Mutations in a nanobody designed against a 4-vinyl reductase 4VR domain-containing protein

The target is an archaeal 4-vinyl reductase 4VR domain-containing protein.

Target sequence: MKFVKLSQSEFEEIRKLYEGVMSQACYGLFFREGMILGEEMGKIAAQEPEKYFEICANLLRARGWVDNIVFQETTAVAEGSIEIGAQADGATCHRLRGIVRRIYELQTHRRLHCEEIECVSKGDRHCVFKLEQVRGE

Starting nanobody, numbered sequentially along the chain: QVQLQESGGGLVQAGGSLRLSCAASGNIDSRFNMGWYRQAPGKEREFVAGIVYDYPDYADSVKGRFTISRDNAKNTVYLQMNSLKPEDTAVYYCAAYNSGGSKTYWGQGTQVTVSS

Co-folded model of the target and the binder:
Amino acid sequence: MKFVKLSQSEFEEIRKLYEGVMSQACYGLFFREGMILGEEMGKIAAQEPEKYFEICANLLRARGWVDNIVFQETTAVAEGSIEIGAQADGATCHRLRGIVRRIYELQTHRRLHCEEIECVSKGDRHCVFKLEQVRGE
Amino acid sequence: QVQLQESGGGLVQAGGSLRLSCAASGNIDSRFNMGWYRQAPGKEREFVAGIVYDYPDYADSVKGRFTISRDNAKNTVYLQMNSLKPEDTAVYYCAAYNSGGSKTYWGQGTQVTVSS
């Protein structure tokens, strides 16, 4: 299995390229990319169900998405997200939001909404993701 | 290597309040997810409330009535239970685990009984 390493600054410049071409439309694509990545991590973690969230957290750390992440019942709290940037007027961790949503969906077997309700990019202390069940299924 | 000690349970009339405490000892850091579960007779253990750093999380059945808080200097988590109902009667367990841990640490439980 081959991996590619990108620096945080290289990742940032690639993000700026997409924003320049697509404006805010790229954020939905970043989220959908995150859903794909979360699916793959969740499948790995599901091989040891009693360690599911531990393995997800280890994968996110090992692959450089976060310095740390803690999964609660309906909230995930992340430190050092690769997607944080300079002061922004909104949350920026679009791929991580998709990863988190899918990790929770695979474990709970429910369709969820995931919002980044706090983000270091807009001055908060942590990146915080809130999960809510989608009404009507 | 985490040990949890609950206190504050007891008998209270409906509409009353109780405050539960859970003191953690051992190698605790701010990344532990700590909180409360409860188990009524004949039912499965259910989530009540949890907290990581200053970010609380609640079961729908207790929102607006229960408040979780943390005193990091004392490694202690509190559950303020207001407007108690007979259906809140259960053994309340303190729980802790980190996001990378495979093991949940449990306290021995404290009984809360709400009489009508």
């Amino acid at each position: 299995m081959k991996f590619v390493k990108l620096s945080q600054s290289e990742f940032e410049e690639i993000r700026k390229l997409y924003e320049g071409v697509m404006s805010q439309a790229c954020y939905g694509l970043f989220f959908r990319e995150g859903m794909i990545l979360g699916e793959e991590m969740g499948k790995i973690a599901a091989q040891e169900p009693e360690k599911y969230f531990e393995i997800c957290a280890n994968l996110l750390r090992a692959r450089g998405w976060v310095d740390n992440i803690v999964f609660q019942e309906t909230t995930a709290v992340a430190e050092g997200s690769i997607e944080i940037g300079a002061q922004a007027d909104g949350a920026t961790c679009h791929r991580l939001r998709g990863i988190v949503r899918r990790i929770y969906e695979l474990q709970t077997h429910r369709r969820l909404h995931c919002e980044e309700i706090e983000c270091v990019s807009k001055g908060d202390r942590h990146c915080v993701f809130k999960l809510e069940q989608v009404r009507g299924e | 290597q985490v040990q949890l000690q609950e206190s504050g349970g007891g008998l209270v009339q409906a509409g009353g309040s109780l405050r539960l405490s859970c003191a953690a000892s051992g190698n605790i850091d701010s990344r532990f997810n700590m909180g409360w579960y409860r188990q009524a007779p004949g039912k499965e253990r259910e989530f009540v409330a949890g907290i990581v750093y200053d970010y609380p999380d609640y079961a729908d059945s207790v929102k607006g009535r229960f408040t979780i808080s943390r005193d990091n200097a004392k490694n202690t988590v509190y559950l303020q239970m207001n407007s108690l109902k007979p259906e809140d009667t259960a053994v309340y367990y303190c729980a802790a685990y980190n996001s990378g841990g495979s093991k949940t640490y449990w306290g021995q439980g404290t009984q809360v009984t709400v009489s009508s």

Nothing here comes from an assay; all structures and effects on binding are model predictions.

Trial 1 evaluates Tyr97Arg and Gly100Asn, both in CDR3. This binder is predicted to bind far more strongly than the starting design and becomes the baseline. Gly100 only grazes the target, whereas Asn100 rests against target Glu54 and hydrogen-bonds to the backbone of Ile69 and Phe71. Arg97 makes no steady contact where tyrosine brushed Phe71. The asparagine amide plausibly anchors the loop, although neither mutation is tested alone.

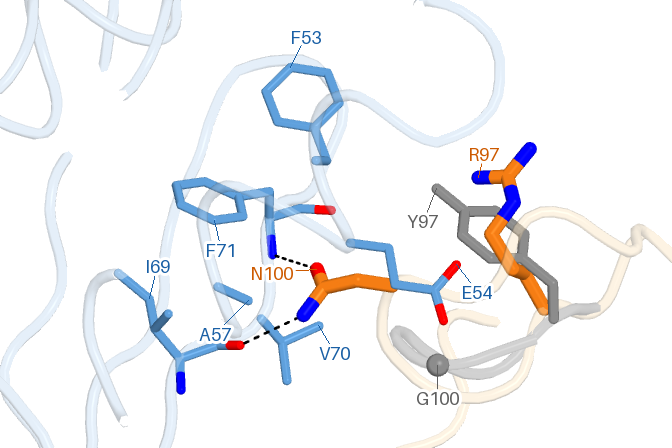
Gly100Asn and Tyr97Arg near target Glu54, Ile69 and Phe71, with the old binder overlaid on the new pose; old side chains are gray, new ones orange and target residues blue. Dashes in these pictures mark polar contacts in a single prediction; only those that persist from model to model count as bonds in the text.

Trial 2 introduces Tyr55Arg in CDR2 and Ser99Asp in CDR3, producing a predicted loss in binding, so the baseline stands. Arg55 forms a salt bridge with target Glu118 but gives up tyrosine's contacts with Val77 and His126 and its backbone hydrogen bond to Gln72. Asp99 places a charge against hydrophobic target Val70. Either change could outweigh the new salt bridge.

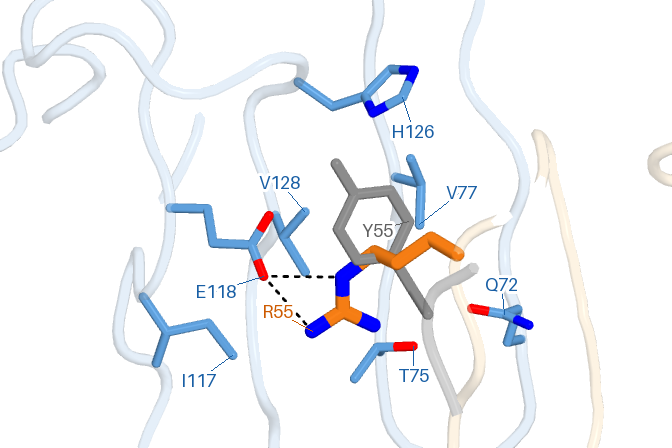
Tyr55Arg among target Gln72, Val77, Glu118, His126 and Val128.

In trial 3, predicted binding strength for the CDR2 variant Val52Thr with Pro56Tyr is far lower than for the baseline, and it is dropped. Val52 normally lies against target Val70 and Gln72, while Pro56 skims Thr75. No reliable pose emerges. Adding polarity at a packed site or removing proline's constraint on the loop could be responsible.

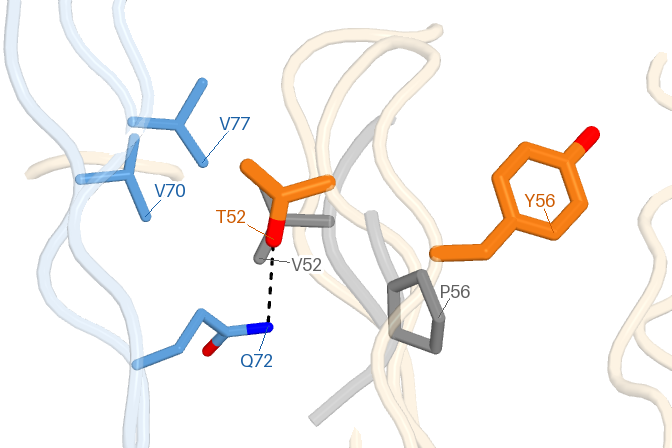
Val52Thr and Pro56Tyr with target Val70, Gln72 and Val77.

In trial 4, Asn100Val with Ser102Arg in CDR3 appears to impair modelled binding severely and is not kept. The complex cannot be placed with confidence. Valine lacks the amide suited to the target backbone at Ile69 and Phe71, and arginine adds bulk where serine only approaches target Glu50 and Glu54.

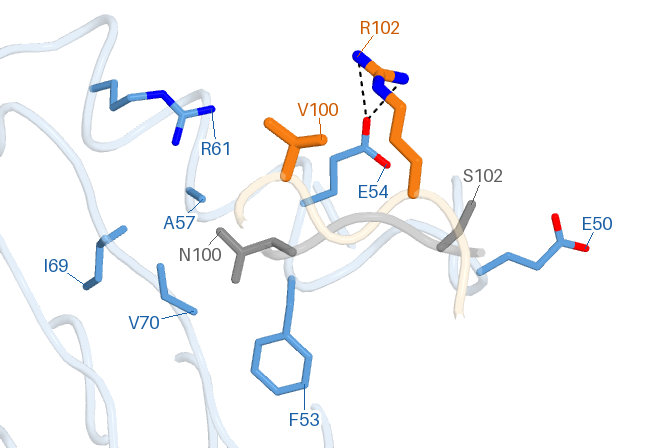
Asn100Val and Ser102Arg near target Glu50, Glu54 and Ile69.

Trial 5 enters Asp57Ser in CDR2 and Asn100His, with a strongly unfavorable predicted effect; the baseline is retained. Asp57 hydrogen-bonds to the target loop around Glu73 and Thr74 and forms a salt bridge with Lys130. Serine is shorter and uncharged, and histidine changes the geometry at position 100. With no dependable pose, both anchors may be disrupted.

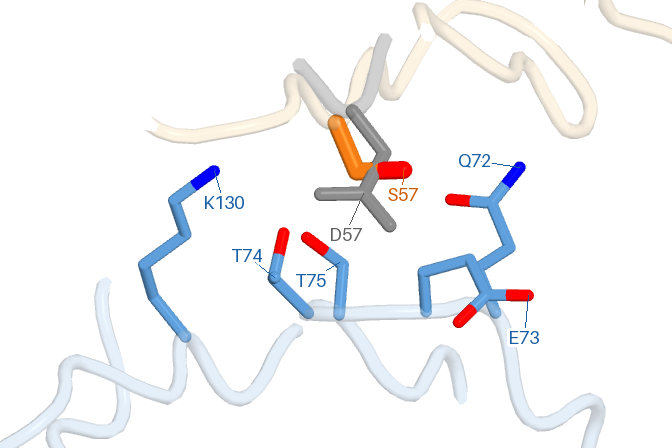
Asp57Ser beside target Glu73, Thr74, Thr75 and Lys130.

Trial 6 considers Asp57Asn with Ser102Met. Predicted affinity is greatly lowered relative to the baseline, and the pair is discarded. Again the pose is uncertain. Asparagine keeps aspartate's shape but loses the charge and replaces an acceptor with a donor, which may suit the target's Glu73–Thr75 backbone poorly. The larger Met102 could also contribute.

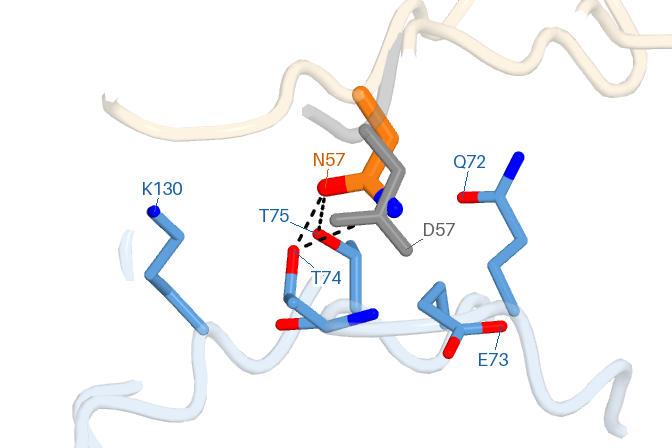
Asp57Asn beside target Glu73, Thr74, Thr75 and Lys130.

Trial 7 evaluates Ile51His in CDR2 and Ser102His. This binder is expected to bind far more weakly, leaving the baseline unchanged. His51, like isoleucine, scarcely reaches target Gln72, while His102 now leans on target Lys51. These contacts do not explain the loss; Ile51 may instead support the nanobody's own fold.

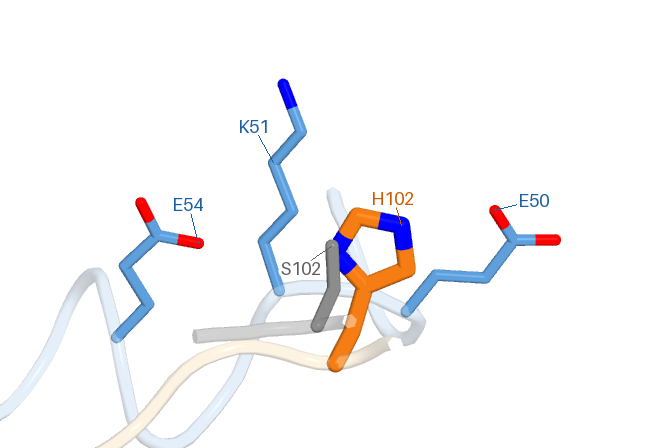
Ser102His near target Glu50, Lys51 and Glu54.

Introduced in trial 8, Asn33Val in CDR1 and Ser99Gly produce a predicted gain in binding and join the baseline. Val33 settles against target Gln72, which asparagine only grazed, and Gly99 stays in light contact with Val70. Binder Ile51 gains a backbone hydrogen bond to target Gln72, Arg97 bonds to the Phe71 backbone, and Asp54 pairs with Arg125. Together the mutations may let the loops seat more closely.

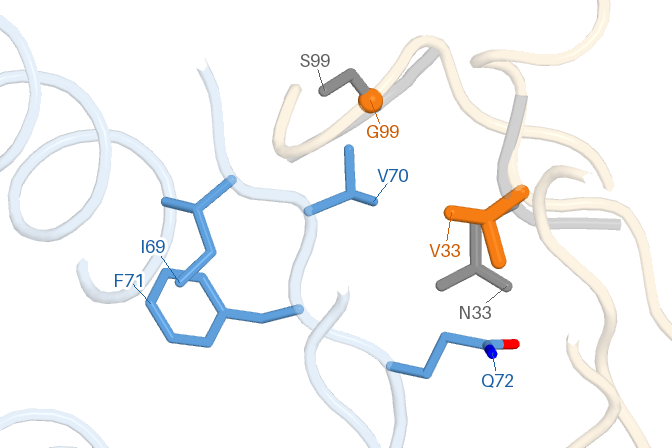
Asn33Val and Ser99Gly along target Ile69 to Gln72.

In trial 9, computed binding strength for Tyr53Glu in CDR2 with Asn100Ile is far below the baseline, and neither is kept. Tyr53 lies on target Val77 and His126 and hydrogen-bonds to Glu79; glutamate holds no steady contact, perhaps repelled by Glu79. Ile100 touches target Phe53, Phe71 and Gln72 but loses asparagine's bonds to the backbone, an exchange that this packing seemingly cannot repay.

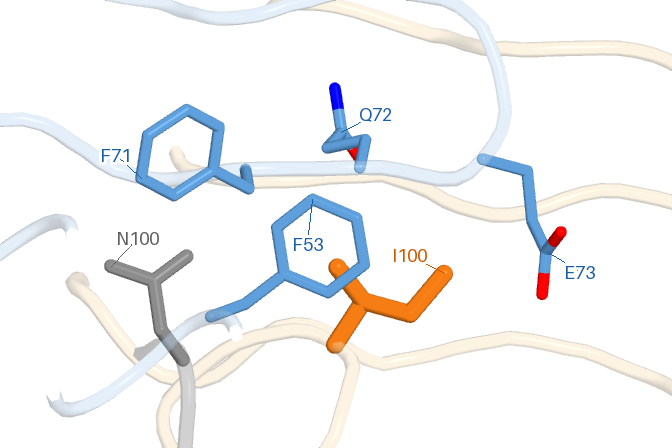
Asn100Ile near target Phe53, Phe71 and Gln72, with the old binder overlaid on the new pose.

In trial 10, Ser30Arg with Arg31Asn in CDR1 appears to improve modelled binding, and both are carried forward. Ser30 has no steady partner, whereas Arg30 forms a salt bridge with target Glu79. Asn31 hydrogen-bonds to target Asn68 and packs against Val70, residues the old arginine only skirted. Binder Tyr53 shifts its hydrogen bond from Glu79 to Asn68. Moving the positive charge by one position seems to give both residues suitable partners.

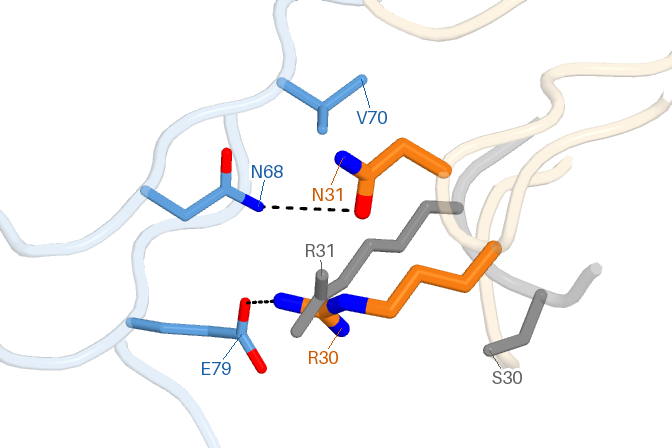
Ser30Arg and Arg31Asn facing target Asn68, Val70 and Glu79.

Trial 11 enters Val33Ile and Tyr55Ile, with a roughly neutral predicted effect, so the baseline stays. Ile33 packs more fully on target Val70 and Gln72. Ile55 loses His126 but retains Val77, Val128 and the backbone bond to Gln72. A ring at position 55 thus seems dispensable, although gains and losses may cancel.

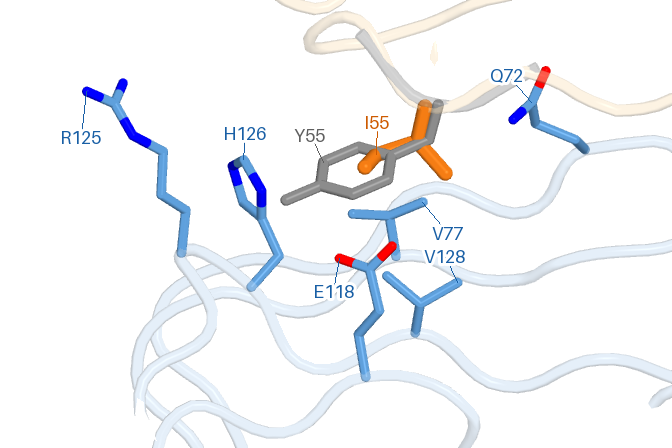
Tyr55Ile among target Gln72, Val77, His126 and Val128.

Trial 12 considers Ile51Val with Asp57Trp. Predicted affinity falls far below the baseline, and the variant, which lacks a credible pose, is set aside. Valine could in principle keep Ile51's backbone bond to target Gln72. Tryptophan, however, cannot reproduce the carboxylate's bonds to the Glu73–Thr75 loop and probably crowds it.

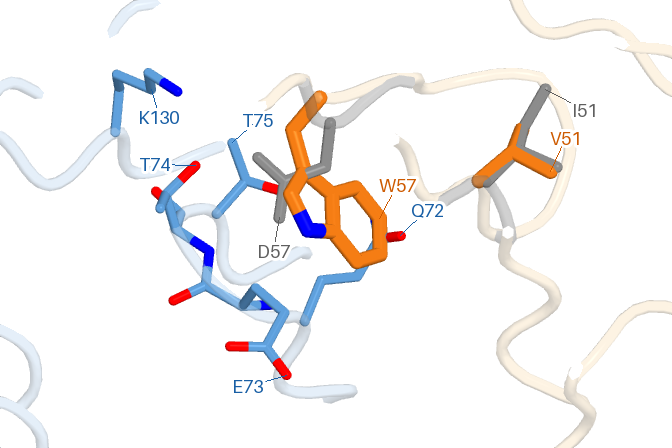
Asp57Trp and Ile51Val near target Gln72 to Thr75 and Lys130, with the variant overlaid on the earlier pose.

Trial 13 evaluates Tyr55His and Tyr58Leu in CDR2. This binder is predicted to bind about as strongly as the baseline and is not adopted. His55 preserves tyrosine's contacts, including the hydrogen bond to target His126, and position 58 remains peripheral to Thr74 and Lys130. Binder Asp57 loses its salt bridge to Lys130, suggesting that its hydrogen bonds matter more.

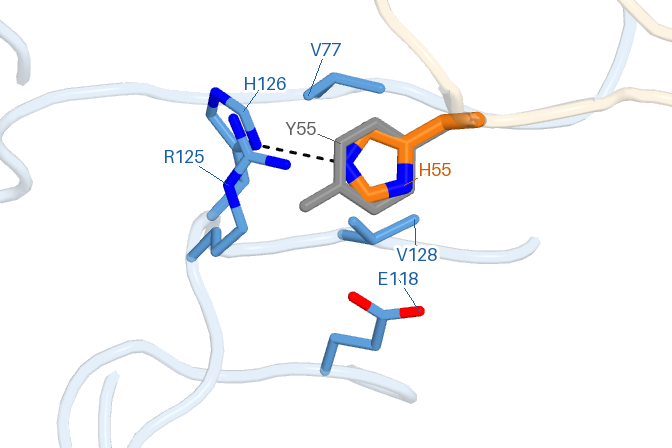
Tyr55His among target Val77, His126 and Val128.

Introduced in trial 14, Val52Thr and Gly99Tyr produce a large predicted loss and are not retained. Thr52 keeps valine's contacts, reaches target Val77 and hydrogen-bonds to Gln72, while Tyr99 presses on Val70. However, binder Arg30 loses Glu79, and Asn31 loses Asn68 and Val70. The bulky tyrosine may displace CDR1, but threonine, also present in trial 3, remains suspect.

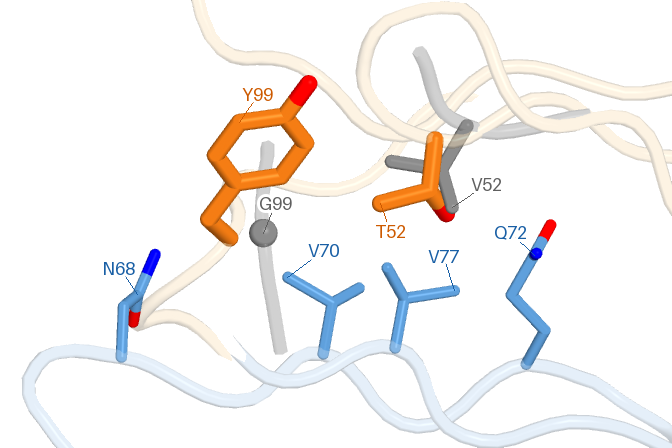
Val52Thr and Gly99Tyr near target Asn68, Val70, Gln72 and Val77.

In trial 15, predicted binding strength for Val33Tyr with Val52Ile is lower than for the baseline, which stands. Tyr33 rests on target Gln72, and Ile52 adds Val77 to valine's contacts with Val70 and Gln72. The contacts offer no clear explanation, though enlarging both residues may crowd Gln72.

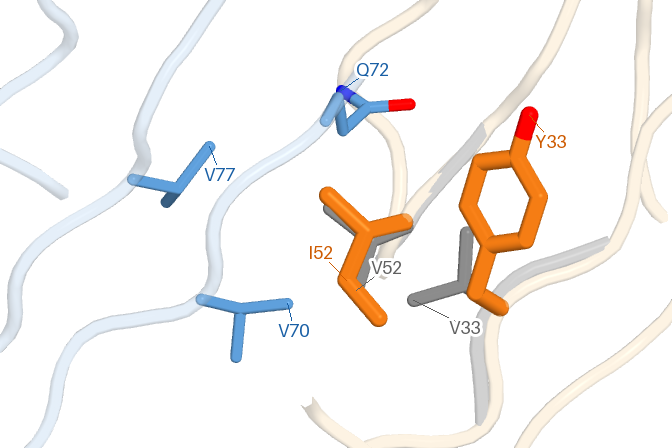
Val33Tyr and Val52Ile around target Val70, Gln72 and Val77.

In trial 16, Arg30Lys with Tyr55Trp appears to impair modelled binding and is not kept. Despite its charge, Lys30 does not maintain the salt bridge to target Glu79, perhaps lacking arginine's reach. Trp55 spreads onto target Thr75, Ile117 and Glu118 and leaves His126. Because Ile55 also leaves His126 without evident cost, the lost bridge or tryptophan's size is the likelier cause.

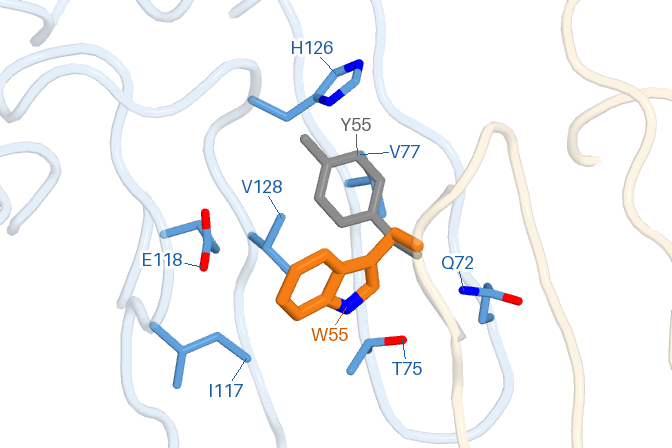
Tyr55Trp among target Thr75, Val77, Ile117, Glu118 and His126.

The best design is that of trial 10, carrying Ser30Arg, Arg31Asn, Asn33Val, Tyr97Arg, Ser99Gly and Gly100Asn. It has a confidently modelled interface and is predicted to bind far more strongly than the start.

Final sequence: QVQLQESGGGLVQAGGSLRLSCAASGNIDRNFVMGWYRQAPGKEREFVAGIVYDYPDYADSVKGRFTISRDNAKNTVYLQMNSLKPEDTAVYYCAARNGNGSKTYWGQGTQVTVSS

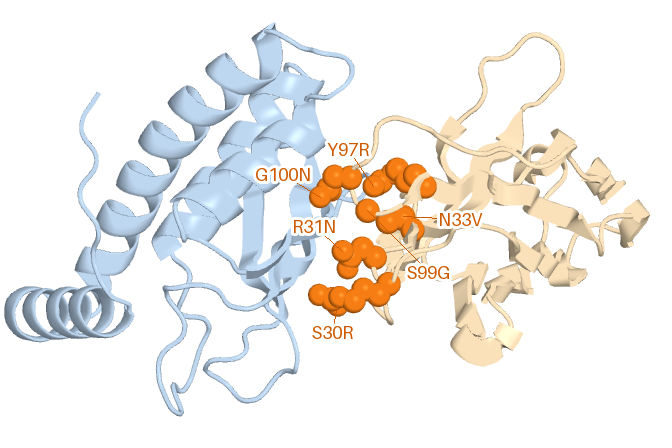
The final complex, with the target pale blue, the binder pale orange and side chains that differ from the start as orange spheres.

The predictions favor a binder that hydrogen-bonds to the target's exposed backbone from Ile69 to Thr75, through the side chains of Asn100 and Asp57, supported by Arg97 and the main chain at positions 51 and 55. In CDR1, they favor Arg30 opposite target Glu79 and Asn31 beside Asn68. Compact hydrophobic residues suit the region of target Val70 and Gln72: valine at binder position 52, and valine or isoleucine at 33. Binder Tyr53 covers target Val77 and His126, while position 55 accepts tyrosine, histidine or isoleucine against Val77 and Val128.

They disfavor replacing binder Asp57, Asn100, Ile51 or Val52, placing an acid at 53, adding bulk at 99 or 102, and using arginine or tryptophan at 55. Because every trial pairs mutations, these preferences remain inferences, best supported where different variants at one position agree.